A nanobody against the glycine cleavage system H protein

The target was the glycine cleavage system H protein of Acidobacterium capsulatum: MAYPANYRYTREHEWIEIDGKTGTVGITDYAQNSLGDIVFVESPKVGDKIEKGKVFGSVESVKAVSDLYAPVSGTVTAVNEELANAPEKINTDAHTAWIMKIELSDAAEAESLLDATAYEAFVKEETGH

The starting nanobody was: QVQLQESGGGLVQAGGSLRLSCAASGFTVSDHITGWYRQAPGKEREFVAWIYRSGRTRYADSVKGRFTISRDNAKNTVYLQMNSLKPEDTAVYYCARPGGLFRFGKDYWGQGTQVTVSS

Folding the sequences together gives this model.
């Protein structure tokens, strides 16, 4: 699966698609494959203030539980309610199964995120060790 | 620096109760998943309970209904109330904070506290 070129990526395996001041956030195909079958997603609430690099949610699989870290700062404007009953949608298509949407408070924060080429190189380095 | 310090372990008779405490520093317990694992001699470490940021809790089937995880945000402390203890609950109990997705297997662990349940 290719990493969408218009997304930006964290080293914690989150993706963000930025359109103007709106960010849509999920986890990468690499992350869902490493986690295995996902059984629960703890989403933030609409209206929550999110800070770059801080926990915004959690994901639990049959193998593990992990915190999710915000790619940028902002205010939560939507949560994907489908994941409450069907968290396995992340396993099916991680790059479409968004977790939250945010209104960015500081667009410059996206400058430090990995583009698709850099993220792919990061994943290859991590798996080659 | 993230640190987790367990206390409250000891020797207890079957059917008894203990309360474990985990004092955290270097992070705020209400901002992360925190939980308890245990390891009996010669066994692999197993999940016991964890508490999500929201306060939602999850338990291993073997302890559900007997153990309760909770936290006190003012003390930055996580608790495990263990009731109706059985000899099979004998283990070293570890407080843990799971890492992010990059850090598979890079969770933060305490030193552990021994719980021994005599029959």
């Amino acid at each position: 699966m290719a990493y969408p070129a218009n997304y930006r990526y964290t080293r914690e395996h989150e993706w963000i698609e930025i359109d103007g001041k709106t960010g849509t956030v999920g986890i990468t195909d690499y992350a869902q494959n490493s986690l295995g079958d996902i059984v629960f997603v703890e989403s933030p609430k609409v209206g929550d203030k999110i800070e770059k690099g801080k926990v915004f949610g959690s994901v639990e699989s049959v193998k593990a539980v992990s915190d999710l870290y915000a790619p940028v700062s902002g205010t939560v404007t939507a949560v994907n309610e489908e994941l409450a009953n069907a968290p396995e949608k992340i396993n099916t298509d991680a790059h479409t199964a968004w977790i939250m949407k945010i209104e960015l408070s500081d667009a410059a924060e996206a400058e430090s995120l990995l583009d698709a080429t850099a993220y792919e190189a990061f994943v290859k380095e991590e798996t080659g060790h | 620096q993230v640190q987790l310090q367990e206390s409250g372990g000891g020797l207890v008779q079957a059917g008894g109760s203990l309360r474990l405490s985990c004092a955290a520093s270097g992070f705020t317990v209400s901002d992360h998943i925190t939980g308890w694992y245990r390891q009996a001699p010669g066994k692999e470490r197993e999940f016991v309970a964890w508490i999500y940021r929201s306060g939602r809790t999850r338990y291993a089937d073997s302890v559900k209904g007997r153990f309760t995880i909770s936290r006190d945000n003012a003390k930055n402390t996580v608790y495990l109330q263990m009731n109706s203890l059985k000899p099979e609950d004998t283990a070293v109990y570890y407080c843990a904070r799971p890492g992010g997705l990059f850090r598979f297997g890079k969770d933060y662990w305490g030193q552990g506290t021994q719980v021994t349940v005599s029959s």

The site combined exposed hydrophobic residues of the target (Phe40, Val55, Val65) with acidic ones (Glu42, Glu60, Asp67), met mainly by the nanobody's CDR1 and CDR2 loops. All structures and outcomes were computed, and none was confirmed by experiment. Numbering is sequential along each chain. Mutated residues belong to the nanobody and their contact partners to the target. Each trial was compared with the baseline, the best design up to that point.

Trial 1 put glutamine in place of Ile33 in CDR1 and threonine in place of Tyr52 in CDR2. Both originals lay against Ser58 and Val65, and the tyrosine also reached Phe40, Glu42 and Glu60. Predicted affinity fell sharply. No reliable complex emerged, perhaps because two central packing groups were lost together.

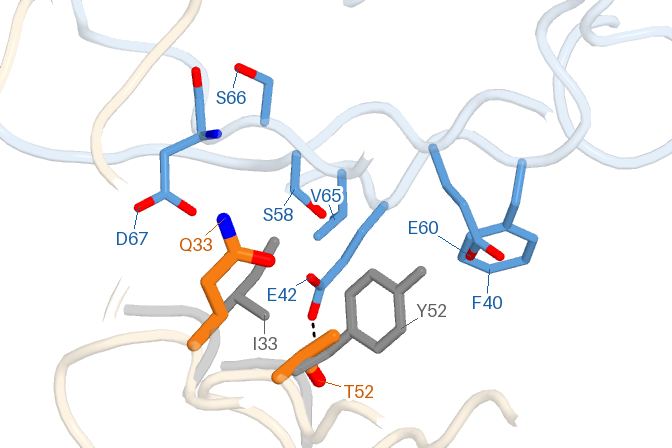
Glutamine in place of Ile33 and threonine in place of Tyr52, with old side chains gray, new ones orange and target residues, including Phe40 and Val65, blue. Here and below, any dashes link polar atoms that lie close in one sampled model; the text goes by what most predictions agree on, which may be fewer bonds.

Trial 2 put threonine in place of Ile33, which packed along Ser58 and Val65 to Asp67, and lysine in place of Asp107, a CDR3 residue without a steady partner. Predicted affinity rose, and both were kept. Thr33 retained a backbone hydrogen bond to Asp67 and added side-chain bonds to Ser58 and Asp67, while Lys107 grazed Ala64. A small hydroxyl group probably suited this polar spot, although the charge reversal may also have helped against an acidic target.

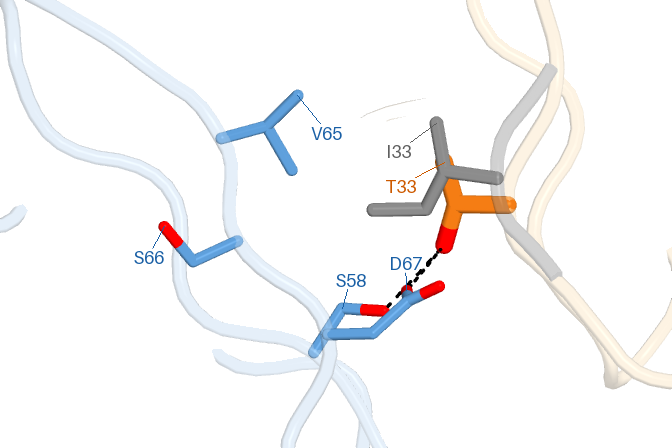
Threonine in place of Ile33, beside target Ser58 and Asp67.

Trial 3 placed histidine in place of Thr33, the partner of Ser58 and Asp67. In CDR2, lysine stood in place of Arg53, which held Val55 and Phe56, and leucine in place of Arg56, which touched Phe40. The design was predicted to bind far more weakly. Leu56 still met Phe40, but His33 lacked the bond to Ser58 and Lys53 lost arginine's packing; either loss could have mattered.

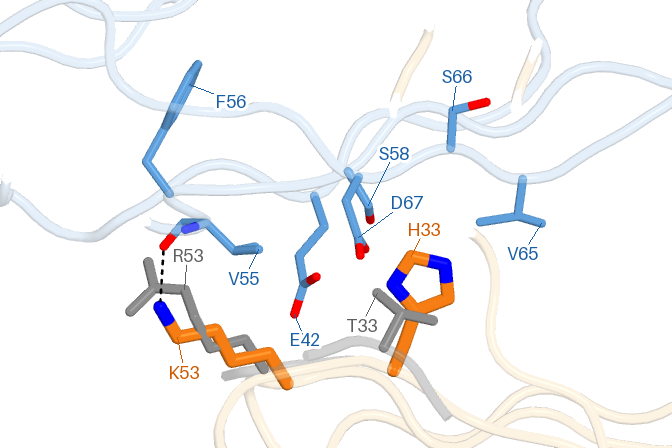
Histidine in place of Thr33 and lysine in place of Arg53, near target Val55, Phe56 and Ser58.

Trial 4 altered CDR3, with serine in place of Phe102, which lay against Glu12, Phe122 and Glu126, and isoleucine in place of Phe104, which met Tyr30, Ala31 and Ser34. The pair was expected to enhance affinity and joined the baseline. Ser102 added a hydrogen bond to Glu12, and Ile104 settled against Ser34 and Leu35, plausibly matching hydroxyl to carboxylate and aliphatic chain to helix.

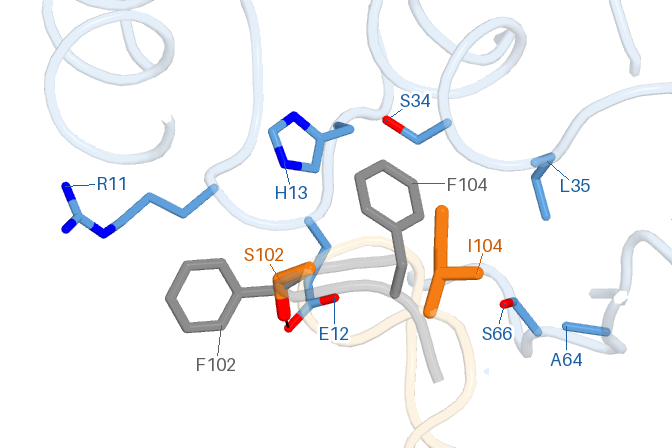
Serine in place of Phe102 and isoleucine in place of Phe104, near target Glu12, Ser34 and Leu35.

Trial 5 put serine in place of Arg53, the partner of Val55 and Phe56, and histidine in place of Gly100, which skimmed Glu12, Asp67 and their neighbors. Predicted affinity was much lower. His100 bonded to Tyr69, but Ser53 scarcely reached Val55, and nanobody His32 and Gly99 lost their bonds to Asp67. These losses apparently outweighed the gain.

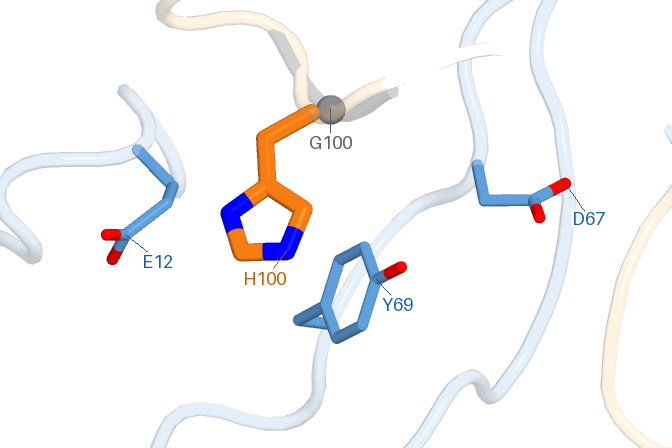
Histidine in place of Gly100, near target Glu12, Asp67 and Tyr69.

Trial 6 combined serine in place of the lightly engaged Gly100, isoleucine in place of Leu101, and glutamate in place of Ile104, which rested on Ser34 and Leu35. Leu101 occupied a largely hydrophobic patch including Ile27, Ala31, Leu35 and Leu68. Predicted affinity fell slightly. Ile101 stayed there and Ser100 met Glu12 and Tyr69, but Glu104 gave up the helix packing, a possible cause alongside two lost backbone hydrogen bonds.

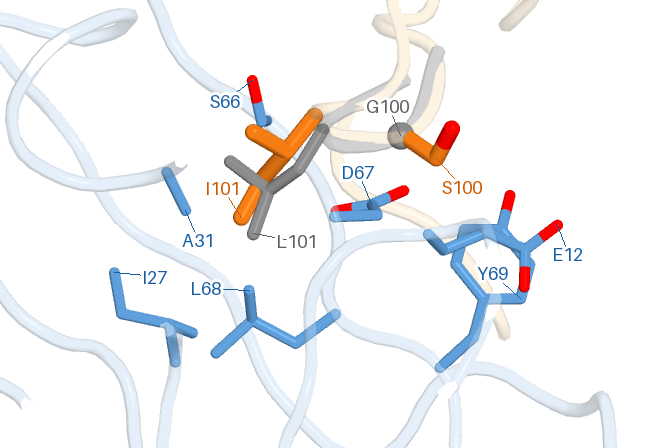
Isoleucine in place of Leu101 and serine in place of Gly100, near target Ile27, Leu68 and Tyr69.

Trial 7 again used isoleucine in place of Leu101 in that patch, with asparagine in place of Asp31, which brushed Val55, and leucine in place of Gly99, whose backbone bonded to Asp67. Predicted affinity was essentially unchanged, and the baseline stood. All three kept similar contacts, suggesting that the patch tolerated either aliphatic isomer.

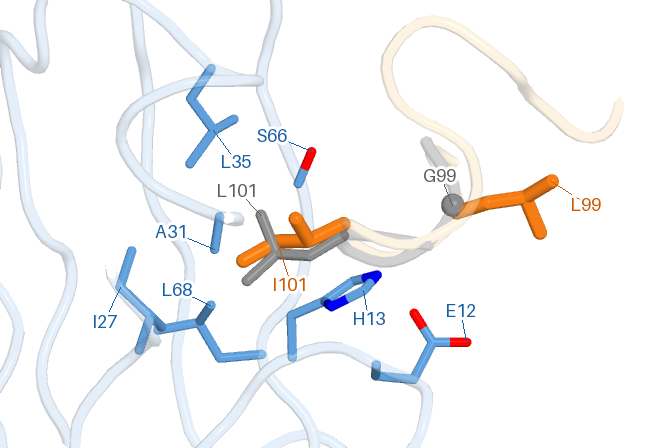
Isoleucine in place of Leu101 and leucine in place of Gly99, with target Ile27, Leu35 and Leu68.

Trial 8 put tyrosine in place of His32, which touched Val55 and bonded to Asp67; lysine in place of Arg58, which met Phe40 and Glu60; and leucine in place of Gly99, another partner of Asp67. The set was predicted to boost binding and was carried forward. Tyr32 spanned Val55 and Tyr69, Lys58 preserved the salt bridge to Glu60, and Leu99 made only glancing contacts. The larger ring was a plausible contributor.

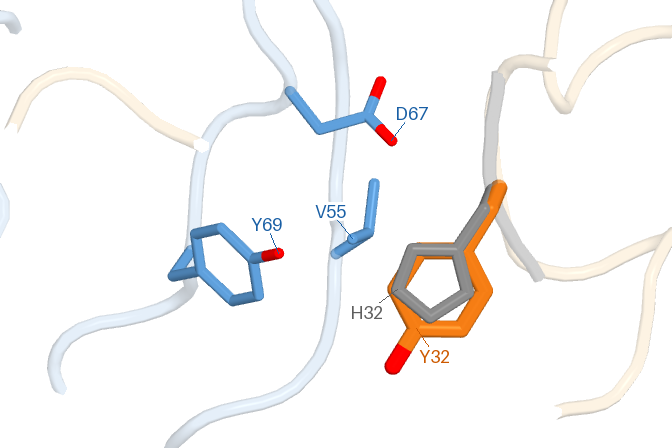
Tyrosine in place of His32, beside target Val55, Asp67 and Tyr69.

Trial 9 paired asparagine in place of Asp31, near Val55, with phenylalanine in place of Tyr52, which covered Phe40, Glu42 and Ser58 and bonded to Glu60. Predicted affinity held about level, and neither was kept. Phe52 packed only against Glu42, so the tyrosine's hydrogen bond seemed dispensable.

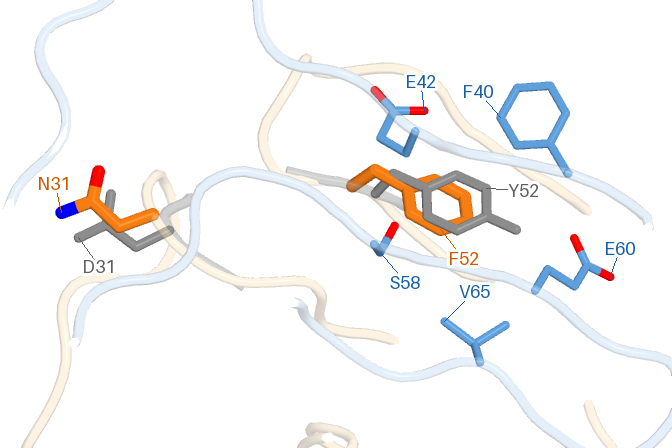
Phenylalanine in place of Tyr52 and asparagine in place of Asp31, with target Phe40, Glu42 and Glu60.

Trial 10 repeated phenylalanine in place of Tyr52, now with valine in place of Arg56; both originals leaned on Phe40. This design was predicted to bind more tightly and became the baseline. Phe52 covered Phe40, Glu42, Ser58 and Val65, while Val56 hardly reached Phe40. Comparison with trial 9 suggested that the smaller neighbor helped the ring settle.

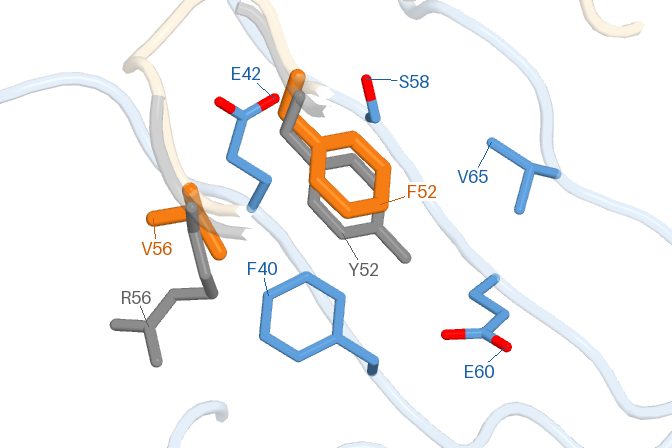
Phenylalanine in place of Tyr52 and valine in place of Arg56, near target Phe40, Glu42 and Val65.

Trial 11 put histidine in place of that broadly packed Phe52 and tyrosine in place of Val56, at the edge of Phe40. Predicted affinity fell. Tyr56 rested on Phe40 and His52 bonded to Ser58, but the histidine no longer covered Phe40 or Val65. A smaller, polar ring probably suited those hydrophobic groups less well.

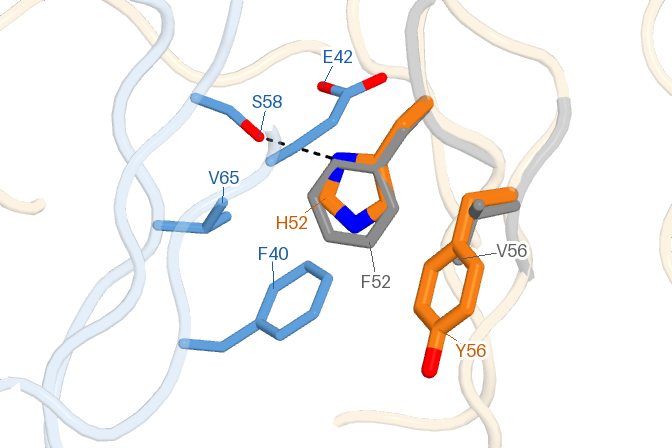
Histidine in place of Phe52 and tyrosine in place of Val56, near target Phe40 and Ser58.

Trial 12 restored arginine in place of Lys58, which met Phe40 and Glu60, and glycine in place of Leu99, which skimmed Val65 to Asp67. Predicted affinity hardly moved, and the baseline remained. Arg58 kept the salt bridge and Gly99 regained its backbone bond to Asp67. This pointed to Tyr32 as the useful mutation of trial 8, although its Tyr69 contact vanished here without evident cost.

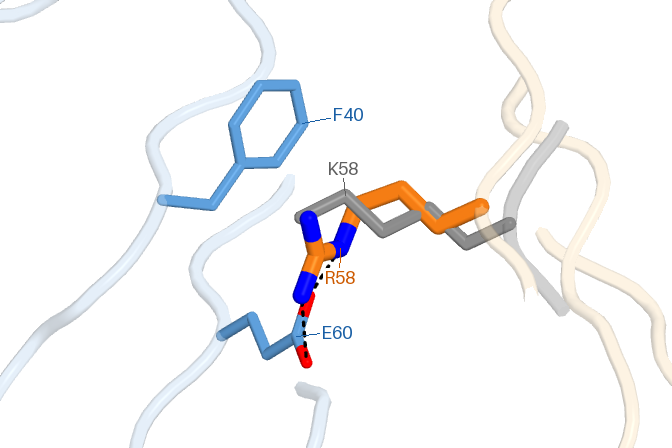
Arginine in place of Lys58, beside target Phe40 and Glu60.

Trial 13 put tyrosine in place of Phe52, over Phe40 and Val65; arginine in place of Ser54, which bonded to Glu42; and isoleucine in place of Leu101 in the hydrophobic patch. Together they were expected to reduce affinity. Arg54 formed a salt bridge with Asp48 but lacked serine's side-chain bond and approached the like-charged Lys45. It was the likeliest cause, since the other two largely preserved their packing.

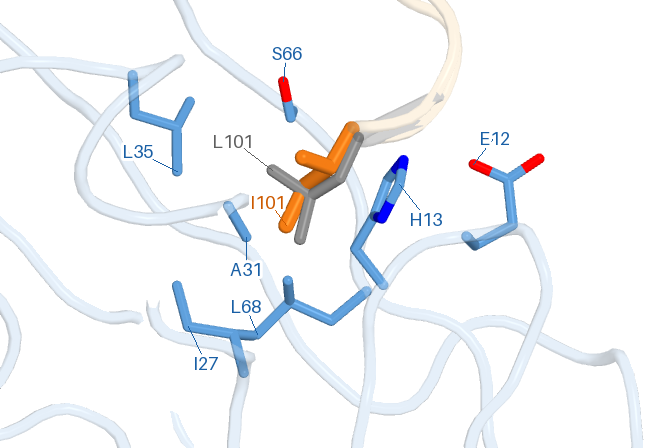
Isoleucine in place of Leu101, among target Ile27, Ala31, Leu35 and Leu68.

Trial 14 introduced asparagine in place of Thr33, which bridged Ser58 and Asp67, and methionine in place of Trp50, which lay on Val65. Predicted affinity fell steeply. Met50 still touched Val65, but Asn33 kept only a side-chain bond to Asp67. The broken network, the loss of the broad indole ring, or both may have been responsible.

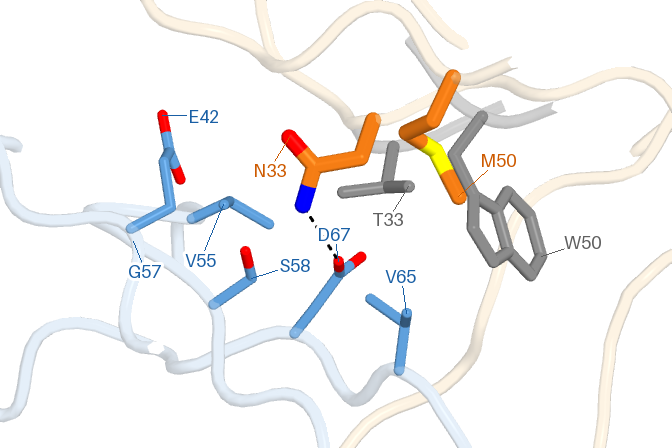
Asparagine in place of Thr33 and methionine in place of Trp50, near target Ser58, Val65 and Asp67.

Trial 15 put histidine in place of Thr33, between Ser58 and Asp67; tyrosine in place of Arg53, which engaged Glu42, Asp48, Val55 and Phe56; and histidine in place of Leu101 in the hydrophobic patch. The mutations were predicted to diminish binding greatly. The complex could not be modelled with confidence, so contacts could not explain which mattered most.

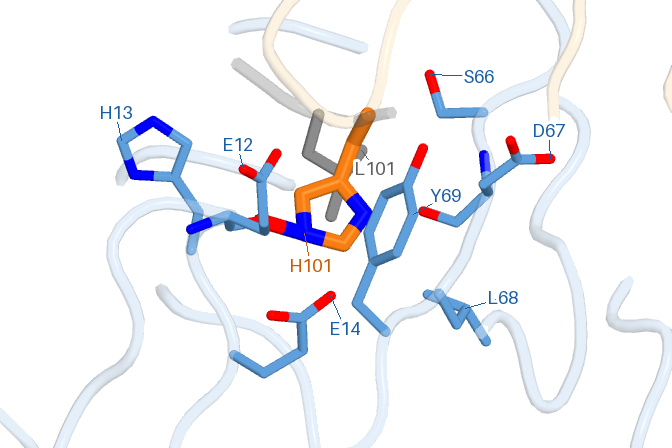
Histidine in place of Leu101, with target Glu12, His13 and Leu68.

Trial 16 set lysine in place of Ile104, which touched Ser34 and Leu35, and phenylalanine in place of Gly105, which grazed Ala64. Predicted affinity was lower. Phe105 took over the helix contacts while Lys104 was left with little to touch. The ring may have been a poor substitute, and nanobody Arg53 also lost its salt bridge to Asp48.

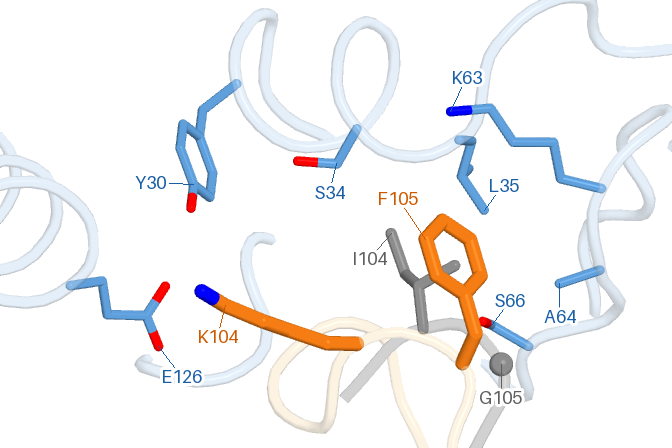
Lysine in place of Ile104 and phenylalanine in place of Gly105, near target Ser34, Leu35 and Ala64.

Trial 17 put threonine in place of Ser54, bonded to Glu42, and arginine in place of Val56, beside Phe40. Predicted affinity was slightly lower. Arg56 gained a salt bridge to Glu42, but Thr54 lost the backbone bond to it, and nanobody Phe52 left Phe40 and Val65. The long neighbor may have unsettled that ring.

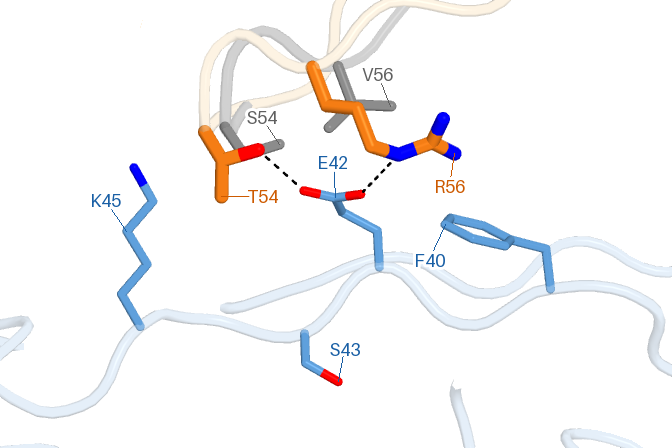
Threonine in place of Ser54 and arginine in place of Val56, near target Phe40 and Glu42.

The best design came from trial 10, carried the mutations of trials 2, 4, 8 and 10, and had far higher predicted affinity than the start: QVQLQESGGGLVQAGGSLRLSCAASGFTVSDYTTGWYRQAPGKEREFVAWIFRSGVTKYADSVKGRFTISRDNAKNTVYLQMNSLKPEDTAVYYCARPLGLSRIGKKYWGQGTQVTVSS

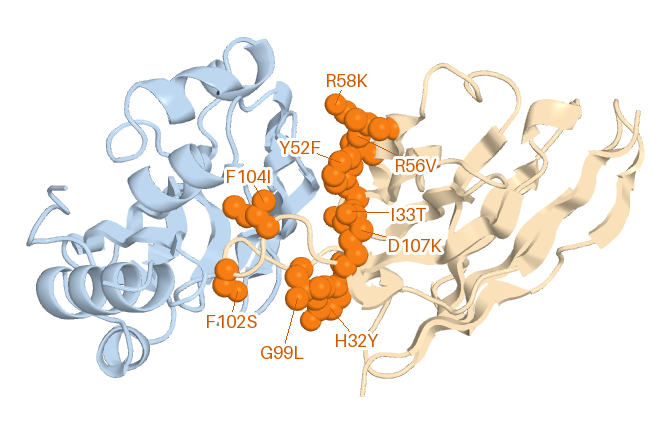
The final complex, with the target pale blue, the nanobody pale orange and side chains that differ from the start as orange spheres.

Against this target, the predictions favored a nanobody with threonine at 33 bridging target Ser58 and Asp67, tyrosine at 32 over Val55, and tryptophan at 50 and phenylalanine at 52 over Val65, with a small neighbor at 56. Nanobody Arg53, Ser54, a basic residue at 58 and Ser102 answered the target's Asp48, Glu42, Glu60 and Glu12, respectively. Aliphatic side chains at 101 and 104 covered the surface around target Leu35. Designs fared worse with larger polar residues at 33, small or strongly polar ones at 52, any tested replacement of Arg53, arginine at 54 or a charge at 104. Because mutations always came in groups, each of these preferences remained an inference.